Target, BolA-like protein, numbered sequentially from its first residue: MSRIERIQEKLSVLKPHFQEIIDESYKHASHYDGIHSHIKIRIAAETLQGKSLIVSHRTINNLLADEFNSGLHALSIEVI
Starting binder, a nanobody, numbered the same way: EVQLVESGGGLVQAGGSLRLSCVASGITVEDSLLAWYRQPPGNERDWVATIFDDKTVYADSVKGRFTVSRDNAKNTLYLQMNSLEPEDTATYYCWDIFDNIWGQGTLVTVSS

A model of the two together, with the target as the first chain:
């Protein structure tokens, strides 16, 4: 599975009614280790409604822990 | 007040199995976003699994060997660990993600 597909699977635990996973790797210098090293996530889920940004970011970072160990360098999160 | 109490750790031989429990109070495990983490001796905490409702996601290192389950009547989260390896040696913690509450941990030692 690709990194994008793995992220989609992990985020499914939140039961989002909207999610968009955007590869932003093209915006950065050529020192990157590979495809999808810089990812933006836009997500809407009832589980995140009313949560602070700190709680929402903690939740998503936990779900993507394995990706940070395997080449994900930067993550941007937009909770809608 | 939220409290999480892990138990079930111990010494087990490689290839063996063990089931950990995390008894919760102050939350309902059925409605909570909960995780298992582990901290090998001298290392940082590593993610093991996260559960919400009917969905569970696992770290690649444990997928197929570990299974998370709940007993809602006992308000308890379980981690069934099969085909244990020495590399699984760690203190295991349950974590209430939304409230940022950790249990005290339970030690699992896997001997070769």
């Amino acid at each position: 599975m690709s990194r994008i597909e793995r992220i989609q699977e992990k985020l499914s635990v939140l039961k989002p009614h909207f999610q968009e996973i955007i590869d932003e790797s093209y915006k950065h210098a050529s020192h990157y280790d590979g495809i999808h090293s810089h990812i933006k996530i836009r997500i809407a889920a009832e589980t995140l409604q009313g949560k602070s940004l700190i709680v929402s970011h903690r939740t998503i970072n936990n779900l993507l822990a394995d990706e940070f160990n395997s080449g994900l360098h930067a993550l941007s999160i937009e909770v809608i | 007040e939220v409290q999480l109490v892990e138990s079930g750790g111990g010494l087990v031989q490689a290839g063996g199995s063990l089931r950990l429990s995390c008894v919760a109070s102050g939350i309902t495990v059925e409605d909570s976003l909960l995780a298992w983490y582990r901290q090998p001796p001298g290392n940082e905490r590593d993610w093991v699994a996260t559960i919400f409702d009917d969905k569970t996601v696992y770290a690649d290192s444990v997928k197929g060997r570990f299974t998370v389950s709940r007993d809602n009547a006992k308000n308890t989260l379980y981690l069934q660990m099969n085909s244990l390896e020495p590399e699984d040696t760690a203190t295991y913690y349950c974590w209430d993600i939304f409230d940022n509450i950790w249990g005290q941990g339970t030690l699992v030692t896997v001997s070769s």
The structures and binding effects described here are all computed predictions; none was measured in a laboratory.

The first variant carried D53->K, in CDR2. In the starting design, the reference at this point, D53 packed against the target's K15 and formed a salt bridge with it. The variant is predicted to bind worse, so the reference stayed as it was. K53 kept only slight contact with K15, probably because two positive charges repel each other.

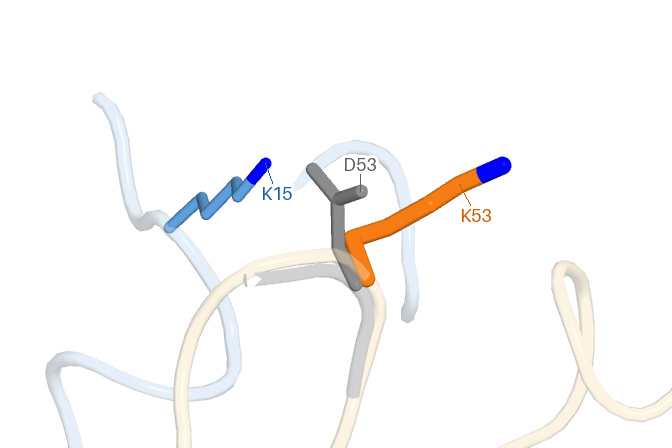
D53->K beside the target's K15, with the old side chain in gray, the new one in orange and the target residue in blue. Here and below, any dashes link polar atoms that lie close in one sampled model; the discussion ignores those that don't recur across predictions.

The next variant joined V57->E in CDR2 + I97->T in CDR3. V57 had rested on the target's K10. I97 had packed against T59 and N62, while its backbone hydrogen-bonded to R58. Predicted binding was greatly reduced, and the reference was kept. The model could not place this variant reliably, so no new contacts can be read. Swapping two hydrophobic side chains for polar ones may have cost packing, but the pair does not show which mattered.

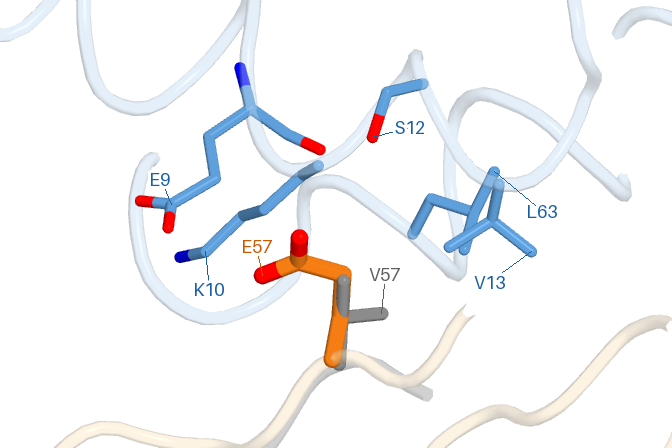
V57->E, drawn with the target's E9, K10, S12, V13 and L63.

L33->N in CDR1 + Y58->P in CDR2 came next. L33 had lain against the target's T59, whereas Y58 had made only marginal contact with K10. The modelled interface deteriorated sharply, leaving the reference in place. Without a dependable pose, the new contacts are unknown. Asparagine is a poorer hydrophobic partner than leucine, and proline restricts the backbone; either could have contributed.

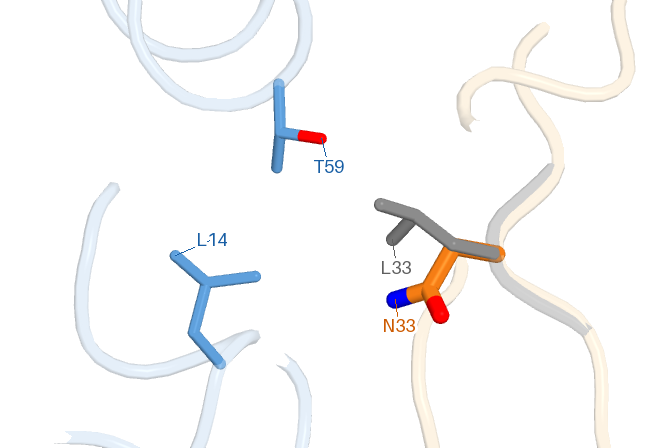
L33->N near the target's L14 and T59, with the variant laid onto the earlier design's pose.

A triple variant combined T50->V and K55->G in CDR2 with I97->Y in CDR3. T50 had hydrogen-bonded to the target's N62 and packed on L63; K55 had covered S12 and V13; I97 had touched T59 and N62, with its backbone bonded to R58. The variant is predicted to bind far worse and was not carried forward. Again the model settled on no reliable arrangement. Tyrosine's extra bulk at 97 is one possible cause, but three simultaneous replacements leave the blame unassigned.

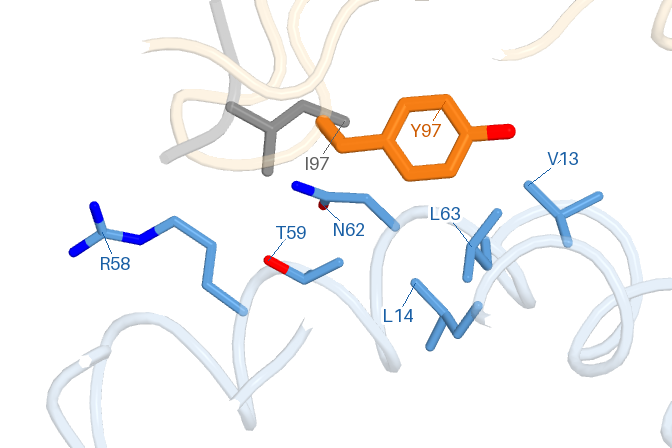
I97->Y, shown with the target's V13, L14, R58, T59, N62 and L63.

K55->S then tested that CDR2 position alone. The lysine had packed against the target's S12 and V13. Predicted binding was essentially unchanged, and the reference was retained. S55 still touched V13 but no longer S12, while I97 gained contact with R58. Lysine's length and charge apparently contributed little here, since a small polar side chain served about as well.

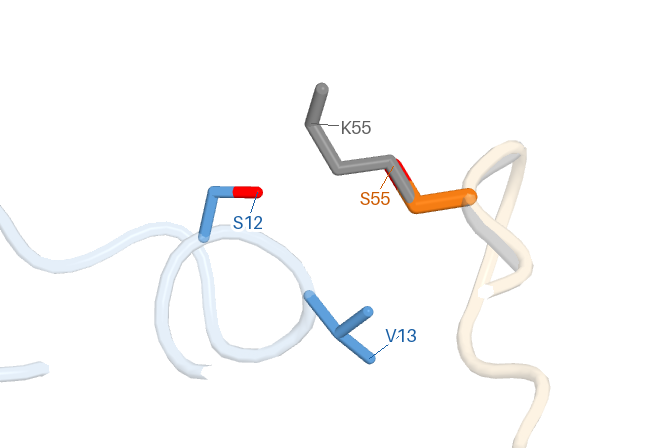
K55->S, with the target's S12 and V13.

In CDR3, F98->W exchanged one aromatic side chain for a larger one. F98 had packed on the target's T47, K51 and V55, and its backbone had hydrogen-bonded to R58. Predicted binding improved, and this variant became the new reference. W98 preserved all of those contacts and added a hydrogen bond to T59. The likely benefit is that tryptophan keeps the aromatic packing while bringing a polar group that phenylalanine lacks.

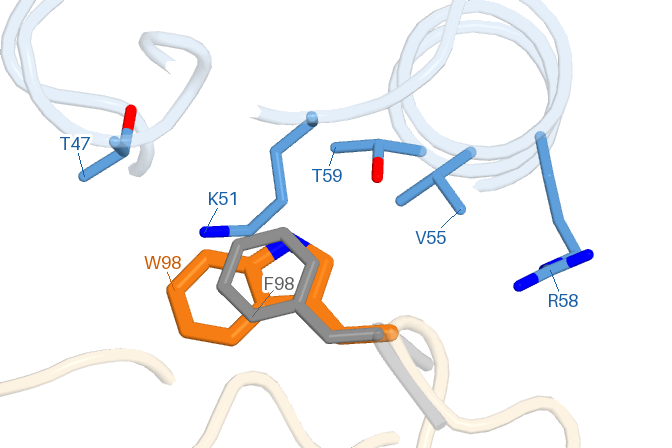
F98->W among the target's T47, K51, V55, R58 and T59.

A35->P in CDR1 + I97->V in CDR3 were then made together. A35 had only grazed the target's N62; I97 had packed on R58, T59 and N62, with a backbone hydrogen bond to R58. The modelled interface deteriorated, so the tryptophan variant remained the reference. P35 now packed on N62, Y37 also reached N62, and F52 reached V13. V97 kept its backbone bond and its contact with R58 but lost T59 and N62. Proline's rigidity may have been unfavorable, though the pair does not isolate it.

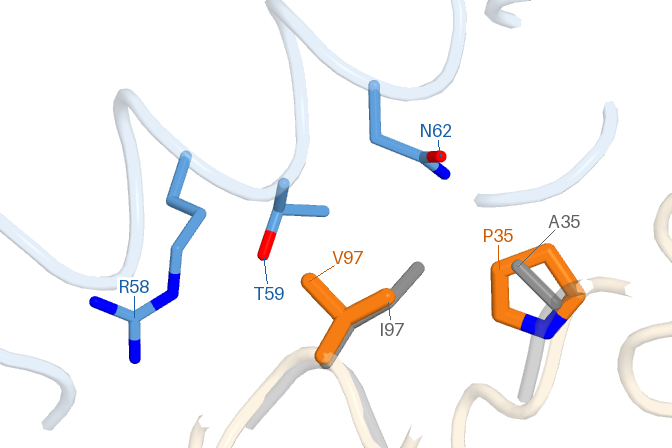
A35->P and I97->V, with the target's R58, T59 and N62.

A35->L placed a larger hydrophobic side chain at the same CDR1 position, where alanine had made only slight contact with the target's N62. This replacement is predicted to impair binding severely, and it was dropped. L35 itself found no lasting target contact. F52 gained V13, but L33 lost its packing on T59. The added bulk probably disturbed its surroundings without earning a contact of its own.

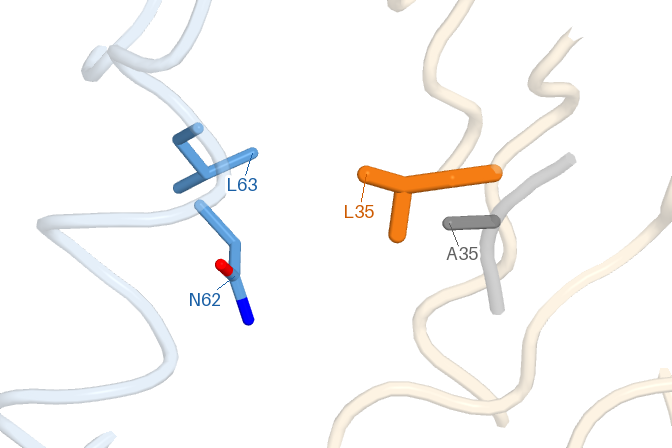
A35->L near the target's N62 and L63.

Another triple variant brought together V29->I in CDR1, K55->D in CDR2 and I97->V in CDR3. V29 had no steady target contact; K55 had packed on the target's S12 and V13; I97 had covered R58, T59 and N62 and formed its backbone bond to R58. Predicted binding improved, and the triple variant became the reference. I29 still touched nothing on the target. D55 packed on V13 and formed a salt bridge with K15, while V97 kept the backbone bond and contacts with R58 and N62. There were losses too: L33 left T59, D54 gave up its salt bridge with K15, and W98 left T47. An acid facing a lysine is a plausible source of the gain, but the three replacements were not separated.

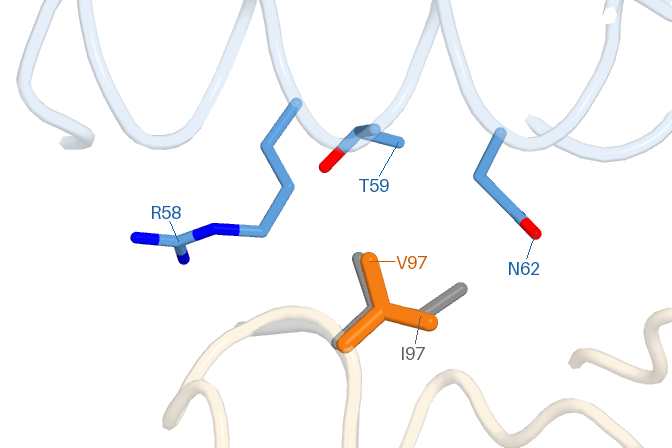
I97->V, with the target's R58, T59 and N62.

D55->L in CDR2 + V97->P + W98->F in CDR3 followed. In the reference, D55 touched the target's V13 and paired with K15; V97 packed on R58 and N62 with a backbone bond to R58; W98 packed on K51 and V55 and hydrogen-bonded to T59, its backbone also bonding to R58. The variant is predicted to bind worse, and the reference stood. L55 packed on V13 and K15, and P97 kept only its backbone bond. F98 touched T47, L48, K51, V55 and T59, but without hydrogen bonds. Elsewhere, D54 regained its salt bridge with K15, whereas W47 lost A65 and D66 and T50 lost its bond to N62. Lost polar pairing may outweigh the added packing, though no single replacement can be held responsible.

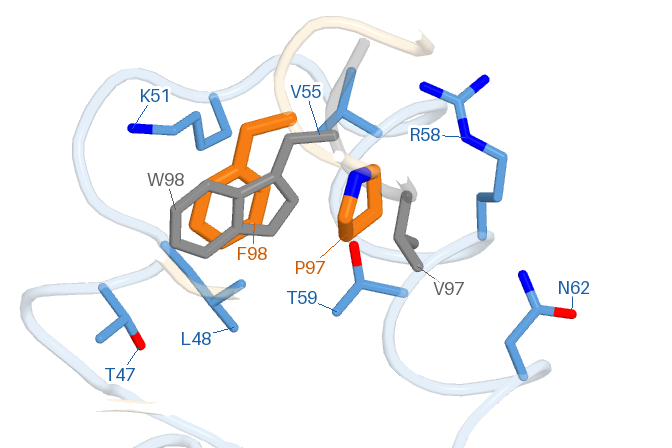
V97->P and W98->F, with the target's T47, L48, K51, V55, R58, T59 and N62.

T50->R in CDR2 + N100->D in CDR3 were tried next. T50 had hydrogen-bonded to the target's N62 and packed on L63; N100 had packed on R58. Predicted binding was reduced, and the reference did not change. The binder also settled in a different pose, in which R50 packed on V13 and hydrogen-bonded to its backbone, and D100 hydrogen-bonded to N62. Arginine is much larger than threonine and may not fit the original arrangement, but the shared change leaves this uncertain.

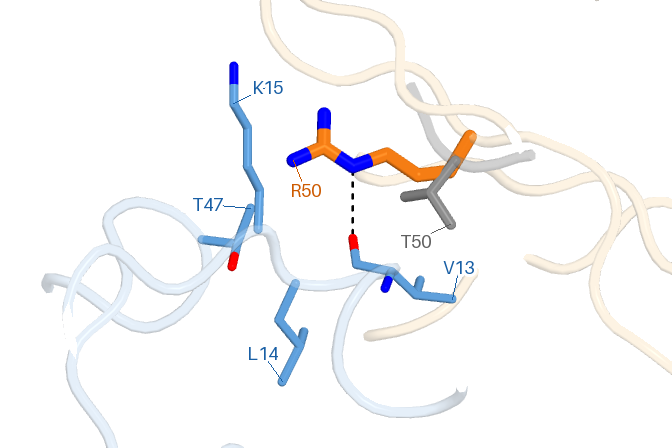
T50->R near the target's V13, L14, K15 and T47, with the old binder laid onto the new pose.

W95->N + N100->W changed two CDR3 positions at once, removing one tryptophan and adding another. W95 had packed on the target's R58 and N62, and N100 on R58. The modelled interface improved, and this variant became the reference. N95 made no steady target contact, while W100 packed on R58. L33 now reached L14, Y37 packed on N62 and W47 on L63, although W47 lost A65 and D66 and T50 lost its bond to N62. A broad aromatic surface was thus still available to R58, perhaps better placed from position 100; the two effects remain unseparated.

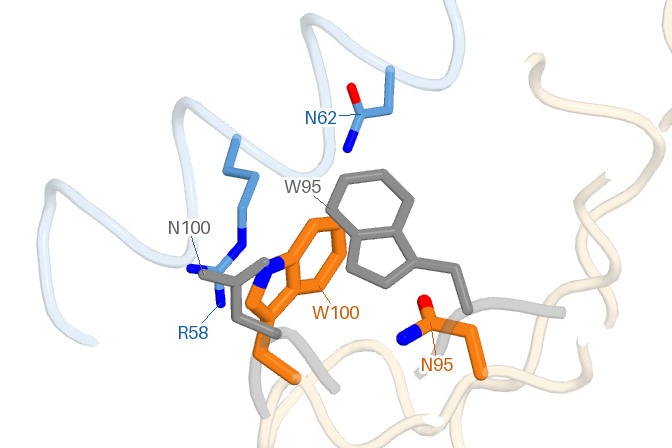
W95->N and N100->W, with the target's R58 and N62.

The next pair was F52->L in CDR2 + W98->P in CDR3. F52 had packed on the target's K15 and T47. W98 had packed on T47 and K51, its side chain hydrogen-bonding to the backbone of T47. The variant is predicted to bind far worse, so the reference was kept. L52 retained only K15 and P98 only K51, although W47 gained N62. Both replacements removed aromatic surface, and proline cannot supply tryptophan's side-chain hydrogen bond.

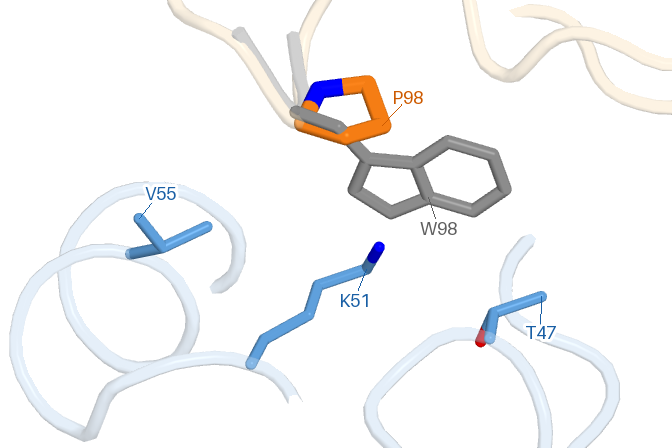
W98->P, with the target's T47, K51 and V55.

Three CDR2 replacements came together in F52->I + D53->N + D55->N. F52 had covered the target's K15 and T47; D53 and D55 had each formed a salt bridge with K15, D53 also packing on it and D55 on V13. Predicted binding fell, and the reference remained. I52 packed on V13 and T47. N53 stayed against K15 and hydrogen-bonded to T47 and the backbone of V13, while N55 kept V13. L33 moved from L14 to T59, and W47 gained A65 and D66 but lost K10. The new hydrogen bonds evidently did not compensate for the combined changes, among them the loss of both negative charges facing K15.

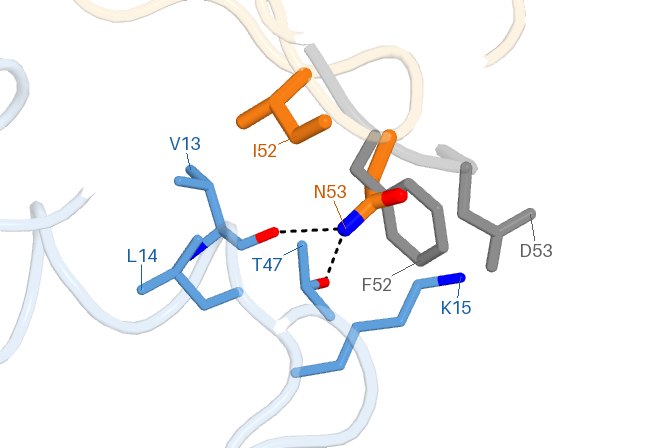
F52->I and D53->N, with the target's V13, L14, K15 and T47.

D53->N was then made alone. D53 had packed on the target's K15 and formed a salt bridge with it. Predicted binding was about the same, and the reference was retained. N53 made only slight contact with K15. The remaining acid, D55, may have compensated for the missing charge.

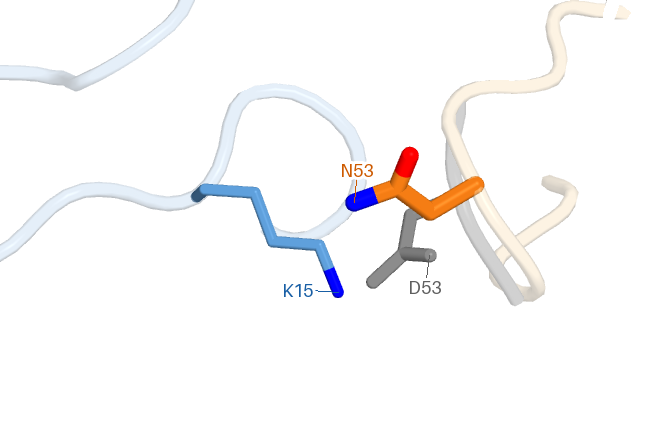
D53->N beside the target's K15.

F52->L was also made alone. The phenylalanine had packed on the target's K15 and T47. This single replacement is predicted to impair binding greatly, and it was not kept. L52 held T47 but lost K15. W98 gained V55, yet L33 lost L14, W47 lost L63 and T50 lost V13. Leucine is hydrophobic too, so the smaller, nonaromatic side chain is the likely weakness.

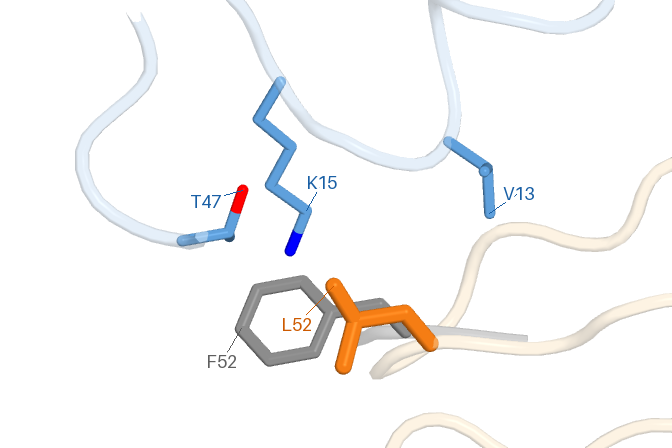
F52->L, with the target's V13, K15 and T47.

F52->L + D53->Y + D55->L altered the same CDR2 stretch more heavily. F52 had packed on the target's K15 and T47, D53 and D55 had both paired with K15, and D55 had also touched V13. The modelled interface deteriorated greatly, and the reference stood. L52 packed on V13 and T47, Y53 only brushed T47, and L55 kept V13. L33 exchanged L14 for T59, T50 regained its bond to N62 and W47 gained D66, but Y37 lost N62 and W47 lost L63. Losing both acids left K15 without its charge partners there, a likely cost on top of losing the phenylalanine.

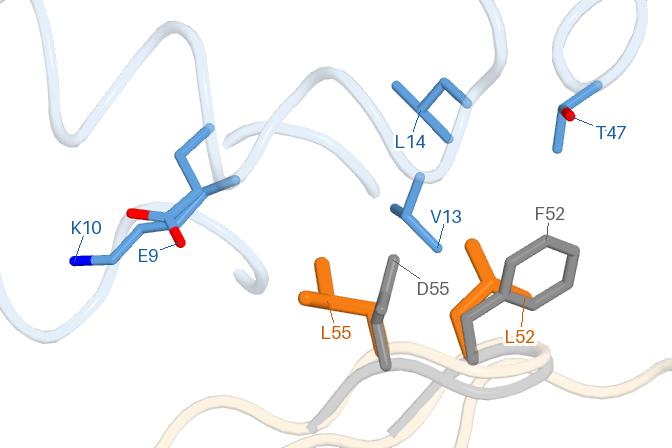
F52->L and D55->L, with the target's E9, K10, V13, L14 and T47 and the old binder laid onto the new pose.

T50->V tested that CDR2 position by itself. T50 had packed on the target's V13 and L63. The variant is predicted to bind much worse, and the reference was unchanged. V50 kept both contacts, so its own packing does not explain the result. Elsewhere, L33 lost L14, D55 lost V13 and D60 lost a salt bridge with K10. Valine is close to threonine in size but lacks its hydroxyl, which may matter to the surrounding arrangement.

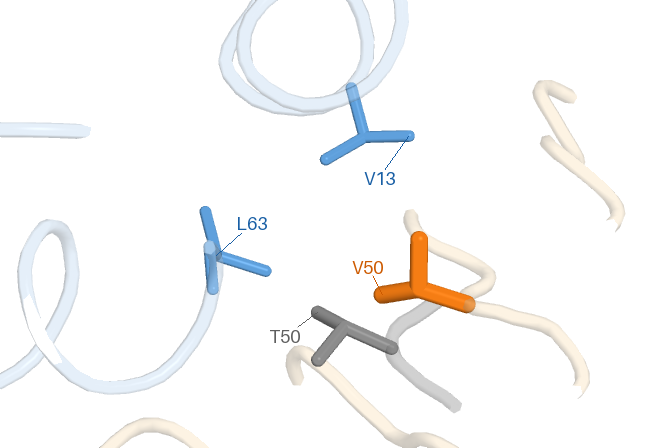
T50->V, with the target's V13 and L63.

The best design overall was therefore the W95->N + N100->W variant, which also carried F98->W, V29->I, K55->D and I97->V. It is predicted to bind far better than the starting design.
Final binder: EVQLVESGGGLVQAGGSLRLSCVASGITIEDSLLAWYRQPPGNERDWVATIFDDDTVYADSVKGRFTVSRDNAKNTLYLQMNSLEPEDTATYYCNDVWDWIWGQGTLVTVSS

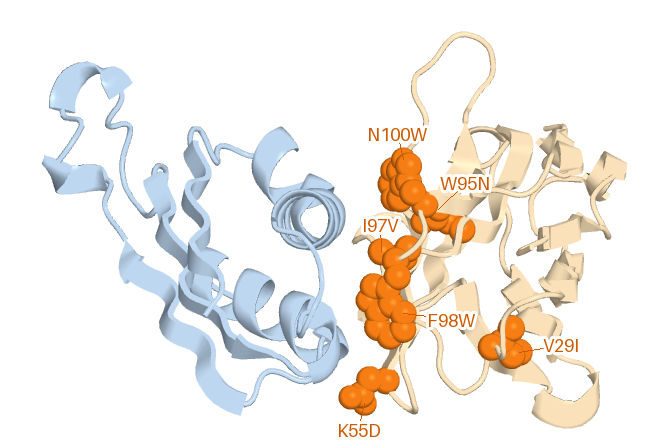
The whole final complex, with the target in pale blue, the binder in pale orange and the side chains that differ from the start as orange spheres.

For this target, the predictions favor a binder whose CDR2 combines aromatic packing with negative charge. Position 52 calls for phenylalanine, set against K15 and T47: leucine alone was strongly unfavorable. Near K15, at least one acid at 53 or 55 seems useful. Lysine at 53 was unfavorable in the starting design, yet asparagine there was tolerated once D55 was present. Position 55 accepted serine early on, and aspartate belonged to an improved combination, so its separate value remains unproven. Threonine at 50 is worth keeping, even though its contacts do not show why valine fared so poorly.

In CDR3, tryptophan at 98 is the clearest gain, suited to the patch around T47 and K51; proline there appeared only in a poor pair. Tryptophan at 100 offers an aromatic surface to R58, but its benefit was seen only together with asparagine at 95. At 97, valine featured in both a better and a worse combination, while threonine, tyrosine and proline appeared only in worse ones, so a modest hydrophobic side chain is the cautious choice.

Around these positions, the predictions favor keeping alanine at 35, where leucine was strongly unfavorable, and leucine at 33, which can meet T59 or L14. The evidence for 33 is weaker, because asparagine was tried only alongside another change. The main things to avoid are positive charge at 53 facing K15, loss of the aromatic ring at 52 and added bulk at 35. A new contact is not enough by itself: several variants gained some and were still predicted to bind worse.